The binder covers a patch of the target where a loop-lined pocket meets aromatic side chains and the face of a helix, with several acidic residues around them. The target is a gamma-glutamylcyclotransferase AIG2-like domain-containing protein from Cytophagales.

Target sequence: MSESNLFAFYGSLRRGMHNYEHYKTQLEYIETTRISGYALFALEDYPYVVRSNKETDLLVIEIFKIEDQNTREHIHRLELEAGYVFEWIDVEGKKVGIYLFERPTNNSRVESGDWVEFFGVKHR

The starting design is a helical minibinder of 67 residues: MLSDNIEFLTRAIRMAARALEEEGEEEELAELEREFEEALEVDDPEEKYRRLRAIARKYEDNIPPFA

Backbone model:
């Protein structure tokens, strides 16, 4: 069991999204689940999530295992450069990495918490 | 907010420009930089946003993964 290699993605790296296709040979899909206390926002065609600590704020995540250290470091550097911050969170007893914003901006809330559902409807 | 969207897109486009430069794509980089400079000179925030959004979409393949 390799919890330190687990990452929660909720946006462009989810399956069916653009950036997943760029990295799919290096991402091992584990599961899709929901976590509470996280609010999803749309910044144009790009998602971000802020910790809200409200149980009614649900976020759909896909957990991936990333075995290759160079891939983990590359994604980490790019996410931080884009303005995300990294956190370890507990998901069903496992330590999982996630990329969040520190505070909300005045962007549109994605109330469903599901970026893939939202992005598909917005672009149909 | 519109100003936040402009700032985010500006950052994303700069990251795309760096990727093009590292790949040696001199002609594409020059075109991106011209479009980008012109967009940043626009005074109307809604028009500036629209131009920056179009640039980000054009160079989407060079913009990094976002969560």
């Amino acid at each position: 069991m390799s919890e330190s290699n687990l990452f929660a993605f909720y946006g462009s790296l989810r399956r069916g999204m653009h950036n997943y296709e760029h990295y799919k040979t290096q991402l091992e899909y584990i599961e899709t689940t929901r976590i509470s206390g996280y609010a999803l926002f749309a910044l144009e065609d790009y998602p971000y999530v802020v910790r809200s600590n409200k149980e009614t704020d649900l976020l759909v995540i896909e957990i991936f295992k990333i075995e290759d250290q160079n891939t983990r470091e590359h994604i980490h550097r790019l996410e931080l450069e884009a303005g995300y911050v990294f956190e370890w969170i507990d998901v069903e007893g496992k330590k999982v990495g996630i990329y969040l914003f520190e505070r909300p901006t005045n962007n549109s809330r994605v109330e469903s918490g599901d970026w893939v559902e939202f992005f598909g409807v917005k672009h149909r | 907010m519109l100003s936040d969207n402009i700032e985010f897109l500006t950052r994303a486009i700069r990251m795309a420009a760096r990727a093009l430069e590292e790949e040696g794509e001199e002609e594409e980089l020059a075109e991106l930089e011209r479009e980008f400079e012109e967009a940043l000179e626009v005074d109307d925030p809604e028009e500036k946003y629209r131009r920056l959004r179009a640039i980000a979409r054009k160079y989407e393949d060079n913009i990094p993964p976002f969560a």

Its first and third helices lie against the target, while its C-terminal tail reaches the target loop around Y10, G11 and S12. Each design below makes one or more substitutions in the parent sequence, meaning the best one found so far. All structures and binding effects are computational estimates that experiments would have to confirm.

Q: The binder's tail residue F66 rests against target Y46, A82 and Y84, and its backbone hydrogen bonds to S12. What does F66R do?

A: Predicted affinity is about the same, so the parent sequence stays. Arginine keeps those contacts, and binder F8 gains one with target F101. The backbone bonds need no ring, and arginine's long hydrocarbon stem probably supplies enough packing.

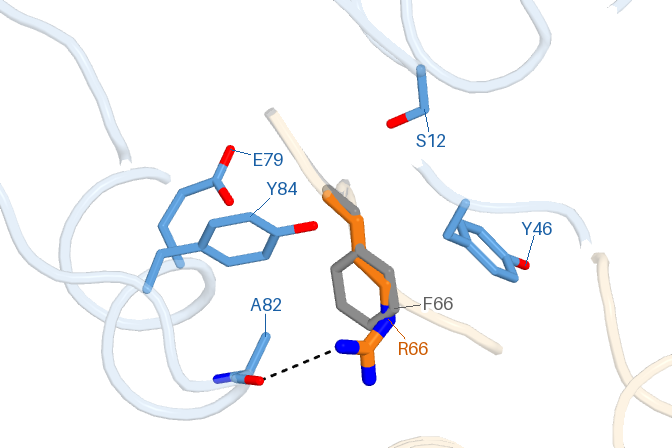
F66R near target S12, Y46, A82 and Y84, with the old side chain gray, the new one orange and target residues blue. Dashes in these pictures mark polar contacts in a single prediction; some don't hold up in repeat predictions, and the text doesn't count them.

Q: In the binder's first helix, N5 touches and hydrogen bonds to target E44. How does N5H fare?

A: By the model, the design is no more or less likely to bind, and it is set aside. Histidine preserves the hydrogen bond and also reaches target L43, apparently an even trade of polar side chains.

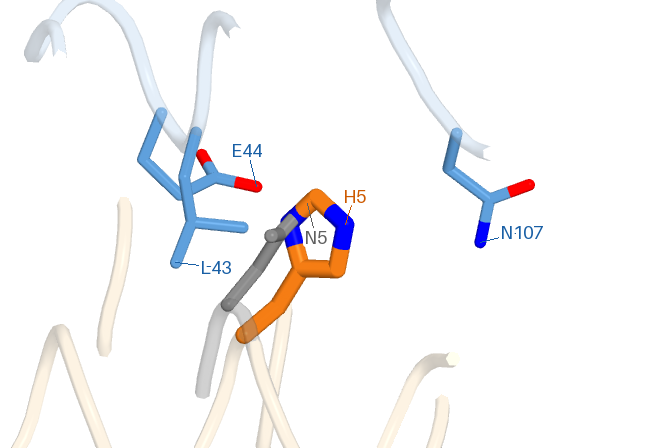
N5H beside target L43, E44 and N107.

Q: Farther along that helix, binder R18 forms a salt bridge with target E81. What happens with R18Y?

A: Predicted affinity falls, and arginine stays. The model cannot place this binder reliably, so there are no new contacts to explain the result. An uncharged ring may be a poor match for this charged edge of the site.

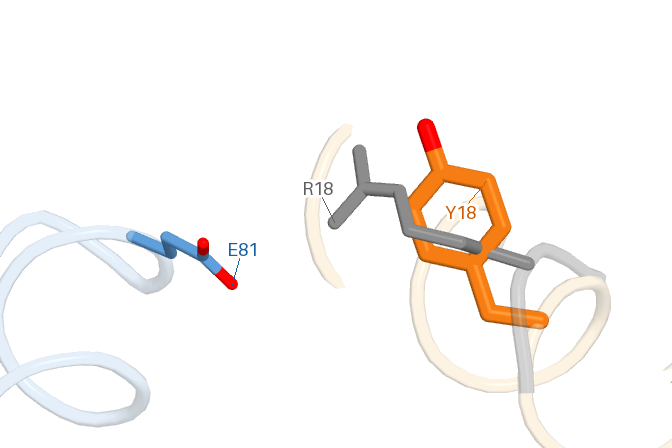
R18Y next to target E81.

Q: Binder R18 pairs with target E81, and R57, in the binder's third helix, pairs with target D45. What about R18E with R57K?

A: The prediction hardly moves, and neither substitution is kept. Binder E18 now sits near the like charge of target E81, while K57 has no lasting partner. Both salt bridges therefore seem dispensable here, which suggests that R18Y suffers from more than a lost charge pair.

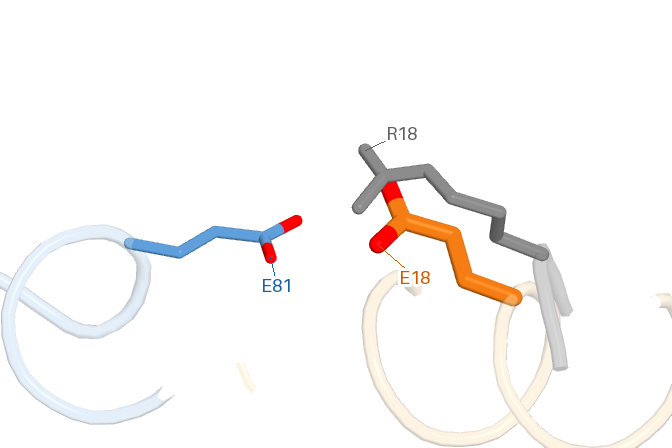
R18E next to target E81.

Q: Binder N5 bonds to target E44, and binder M15, also in the first helix, leans on target E81 and A82. What do N5F and M15N do together?

A: The design is less likely to bind, by the model, and is dropped. Its position on the target is uncertain. Phenylalanine gives up a hydrogen-bonding side chain and asparagine puts a polar group where a greasy one sat, so either could be responsible.

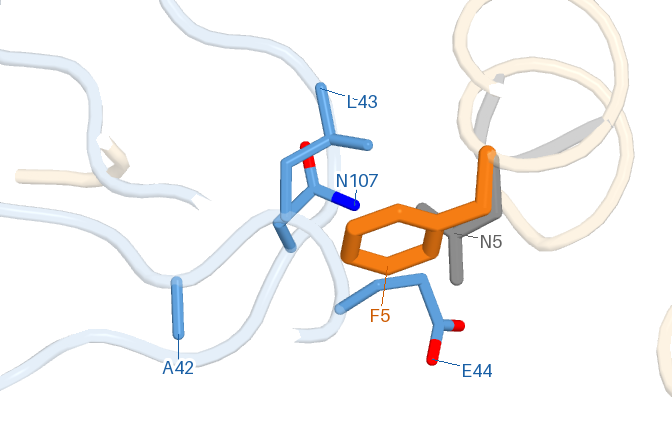
N5F laid onto the parent's pose, near target L43, E44 and N107.

Q: What if N5R is combined with P64I, F66Y and A67L? Besides the contacts of binder N5 and F66, this involves the tail's P64, against target L78, and A67, which touches target Y10 and Y84 and makes backbone hydrogen bonds to Y10, G11 and E79.

A: Predicted affinity falls, leaving the parent sequence in place. No dependable bound arrangement emerges. Larger residues might crowd the tail's pocket, and losing proline might loosen the tail, but the four effects cannot be separated.

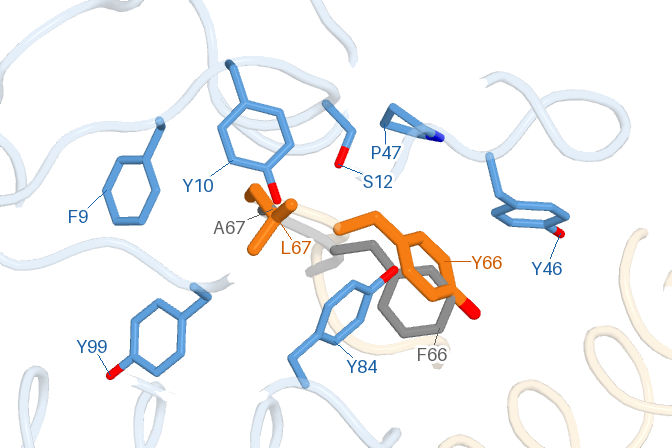
A67L and F66Y among target Y10, S12, Y46 and Y84.

Q: At the binder's N-terminus, M1 lies against target N106. Does M1L matter?

A: Predicted affinity holds level, and methionine stays. Leucine touches the same target residue, as might be expected of a hydrophobic side chain of similar size.

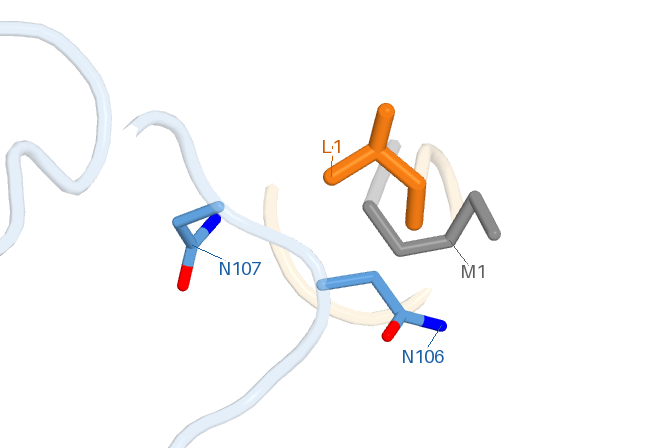
M1L beside target N106 and N107.

Q: Binder M1 touches target N106, while binder A67 nestles against target Y10 and Y84. What happens when M1G and A67G remove both side chains?

A: The model finds the design about as likely to bind as its parent, so it is not adopted. Binder G1 makes a backbone hydrogen bond with target T105. Binder G67 keeps its backbone bonds but loses alanine's packing. A gain at one end may offset a loss at the other.

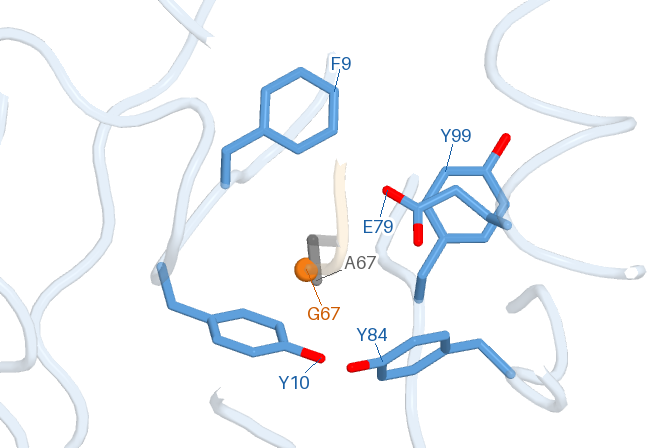
A67G among target Y10, E79 and Y84.

Q: In the binder's first helix, A12 has no steady contact, and M15 meets target E81 and A82. How do A12I and M15I fare?

A: Predicted affinity rises sharply, and this becomes the parent sequence. Binder I12 reaches target Y46, while I15 keeps methionine's partners. Elsewhere, binder N5, F8 and R53 gain packing against target L43, F101 and E44 respectively, though binder F66 loses one hydrogen bond to target S12. The isoleucines probably fill out the helix's hydrophobic face and bury more target surface. Neither is tested alone, so the credit belongs to the pair.

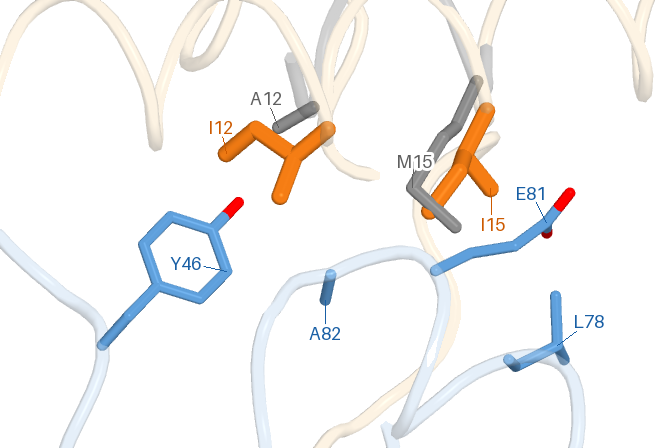
M15I and A12I with target Y46, L78, E81 and A82.

Q: Binder A67 still touches target Y10 and Y84. What does A67G do on its own?

A: This design is less likely to bind, by the model, and alanine is retained. The backbone bonds to target Y10, G11 and E79 survive, and binder F66 regains its bond to target S12. However, the methyl group's packing disappears, as does a contact between binder I63 and target Y46. A less snug, more flexible tail is a plausible cause.

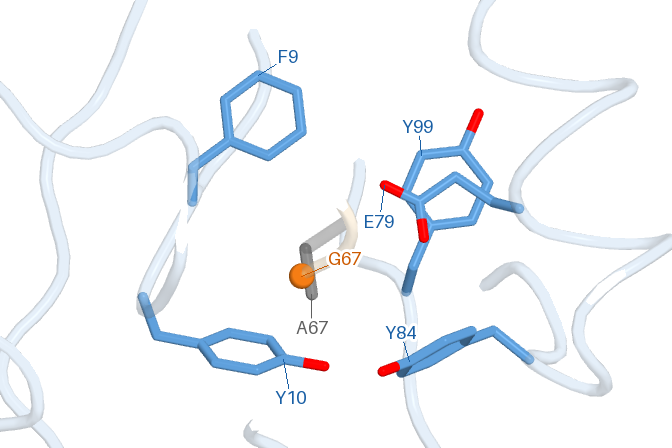
A67G with target F9, Y10, E79 and Y84.

Q: Binder M1 now only grazes target N106. What comes of M1S?

A: Predicted affinity rises, and S1 joins the parent sequence. Its backbone hydrogen bonds with that of target T105, just as glycine's does. A small residue may let the terminus approach more closely, which fits the idea that M1G and A67G cancel out. Binder R18 also ends up near the like charge of target R77.

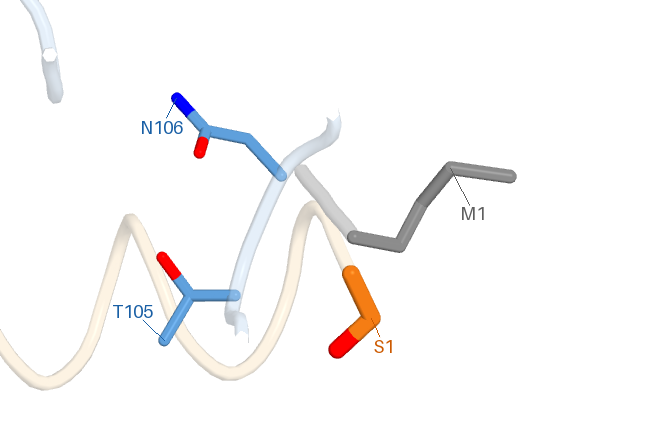
M1S beside target T105 and N106.

Q: Y49, in the binder's third helix, hydrogen bonds to target E44. In the tail, N62 has no stable partner, P65 touches target S12, L13, N19 and Y23, and binder A67 meets target Y10 and Y84. What do Y49R, N62Y, P65D and A67G do together?

A: The design is more likely to bind, by the model, and all four substitutions carry forward. The binder shifts, with R49 forming a salt bridge to target E44 and binder N5 and L9 also engaging that glutamate. Binder D65 hydrogen bonds to the backbone of target R14 and R15. Binder Y62 finds no steady contact, and G67 keeps only its backbone bonds.

Aspartate is well suited to accepting hydrogen bonds from a loop's backbone amides, and arginine complements an acidic patch. These gains may outweigh losses such as a salt bridge from binder D4 to target R103. No single substitution can be credited, and A67G may simply be carried by the others.

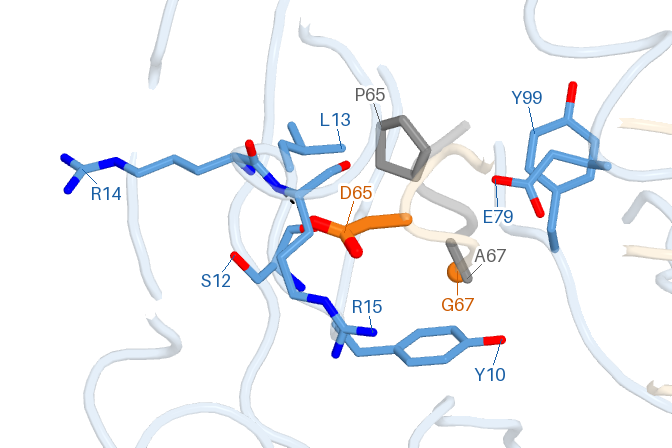
A67G and P65D with target Y10, S12, R14, R15 and E79.

Q: Binder G67 holds target Y10, G11 and E79 through its backbone alone. What is the effect of G67V?

A: Predicted affinity falls, so glycine remains. Valine touches target Y10, P47, Y84 and Y99, but the binder moves and the backbone bond to Y10 is lost. The branched side chain probably keeps the tail from seating as before, despite the extra packing.

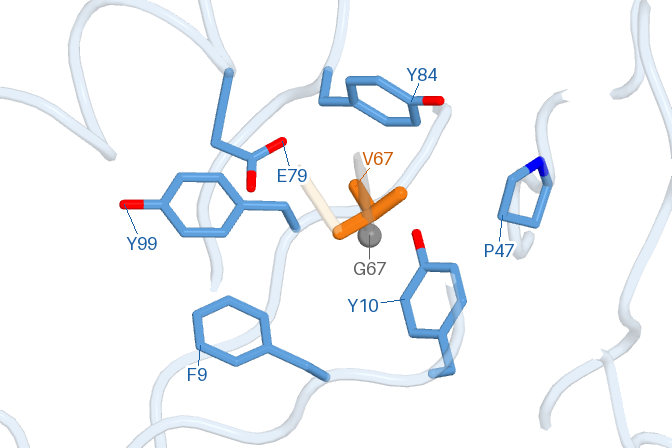
G67V among target Y10, P47, Y84 and Y99.

Q: Binder I15 rests on target E81 and A82, and binder R18 pairs with E81. Binder R53 bridges to target E44 and D45, while binder P64 touches target M17 and L78. How do I15R, R18K, R53Y and P64Y fare?

A: By the model, this design is far less likely to bind, and it is discarded. Binder R15 and K18 both pair with target E81 but lie near the positive R77. Binder Y53 trades the salt bridges for packing and a hydrogen bond, and Y64 touches only target L78. In the shifted pose, binder I63 and F66 both lose target Y46. Disrupted hydrophobic packing and weaker charge pairing may each contribute.

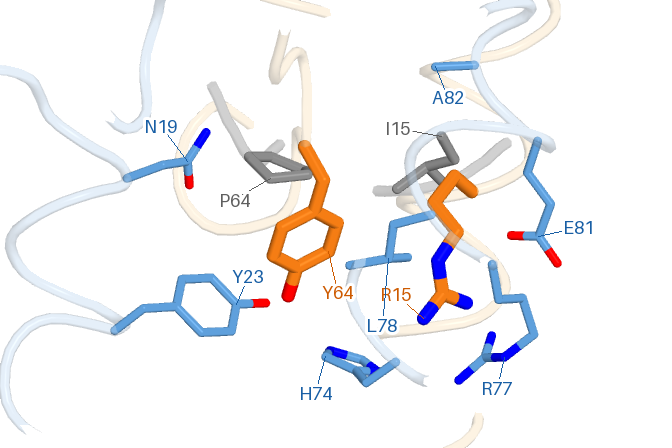
I15R and P64Y near target R77, L78, E81 and A82.

Q: Binder R18 sits near both target E81, which attracts it, and R77, which repels it. What does R18L do?

A: Predicted affinity falls, and the parent sequence is unchanged. Leucine makes no lasting contact, although binder R11 and F66 gain contacts with target E81 and L78 respectively. Since tyrosine also does poorly while glutamate is tolerated alongside R57K, this position may prefer a charged, water-friendly side chain of either sign.

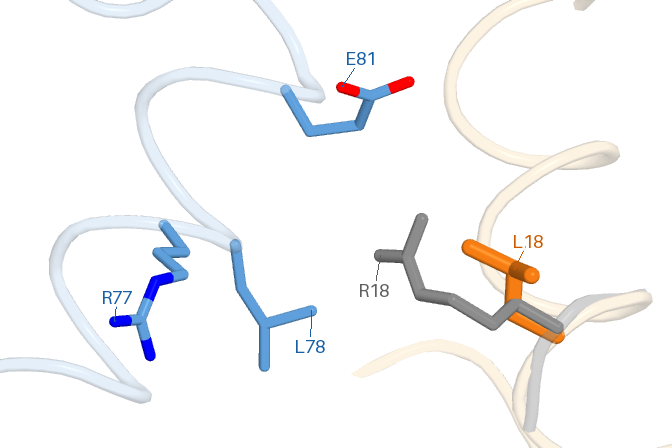
R18L near target R77, L78 and E81.

Q: Binder D4 touches target T105, and binder N5 meets target L43 and E44. Binder I15 lies on target E81 and A82, and the tail's I63 on target Y46. What happens with D4E, N5Q, I15V and I63S?

A: Predicted affinity falls steeply, and none is kept. The model settles on no trustworthy placement, so the cause is unclear. Shrinking two isoleucines could remove useful hydrophobic surface, but the longer polar residues could also fit poorly.

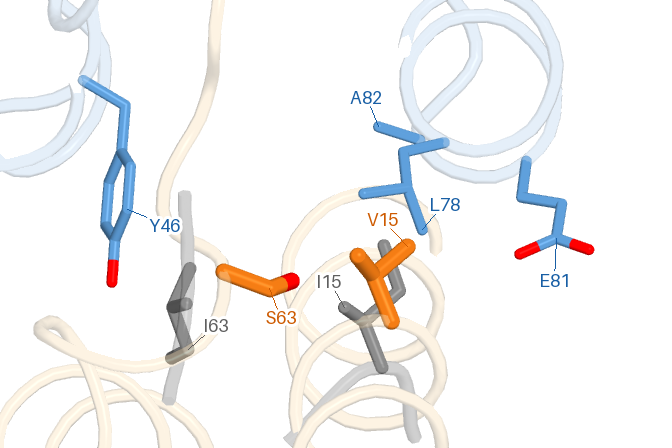
I15V and I63S with target Y46, L78, E81 and A82.

The best design overall carries M1S, A12I, M15I, Y49R, N62Y, P65D and A67G. It is far more likely to bind than the starting design, by the model, and its interface is predicted with confidence.

Final sequence: SLSDNIEFLTRIIRIAARALEEEGEEEELAELEREFEEALEVDDPEEKRRRLRAIARKYEDYIPDFG

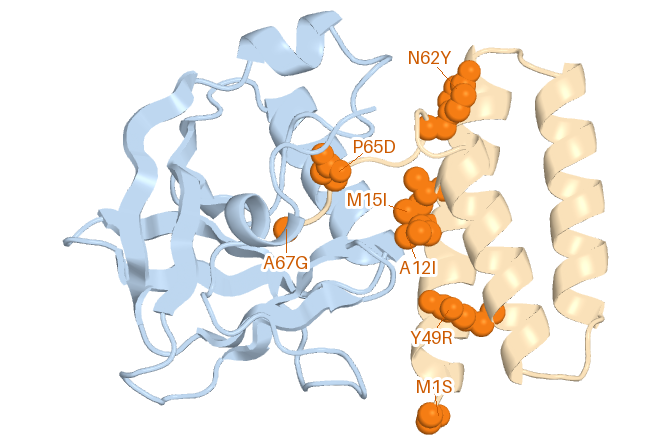
The whole final complex, with the target pale blue, the binder pale orange and side chains that differ from the start as orange spheres.

For this target, the predictions favor a hydrophobic face on the binder's first helix, with F8, I12 and I15 covering target L43, Y46, F101, E81 and A82. The tail's I63 and F66 close in on target Y46 as well, although arginine is tolerated at binder position 66. Beside this core, binder N5 and arginines 49, 53 and 57 meet the acidic target pair E44 and D45, though the bridge from position 57 appears optional.

The favored tail grips the target loop through backbone hydrogen bonds, with aspartate at binder position 65 and a very small residue at 67, where alanine beats glycine in a direct comparison. Serine is preferred to methionine at the N-terminus, even though its contact does not persist in the final model. The predictions argue against bulk at binder position 67 and hydrophobic or aromatic residues at 18. More tentatively, since the evidence comes from combined substitutions, they also discourage polar or smaller residues at 15 and changes that strip packing from target Y46.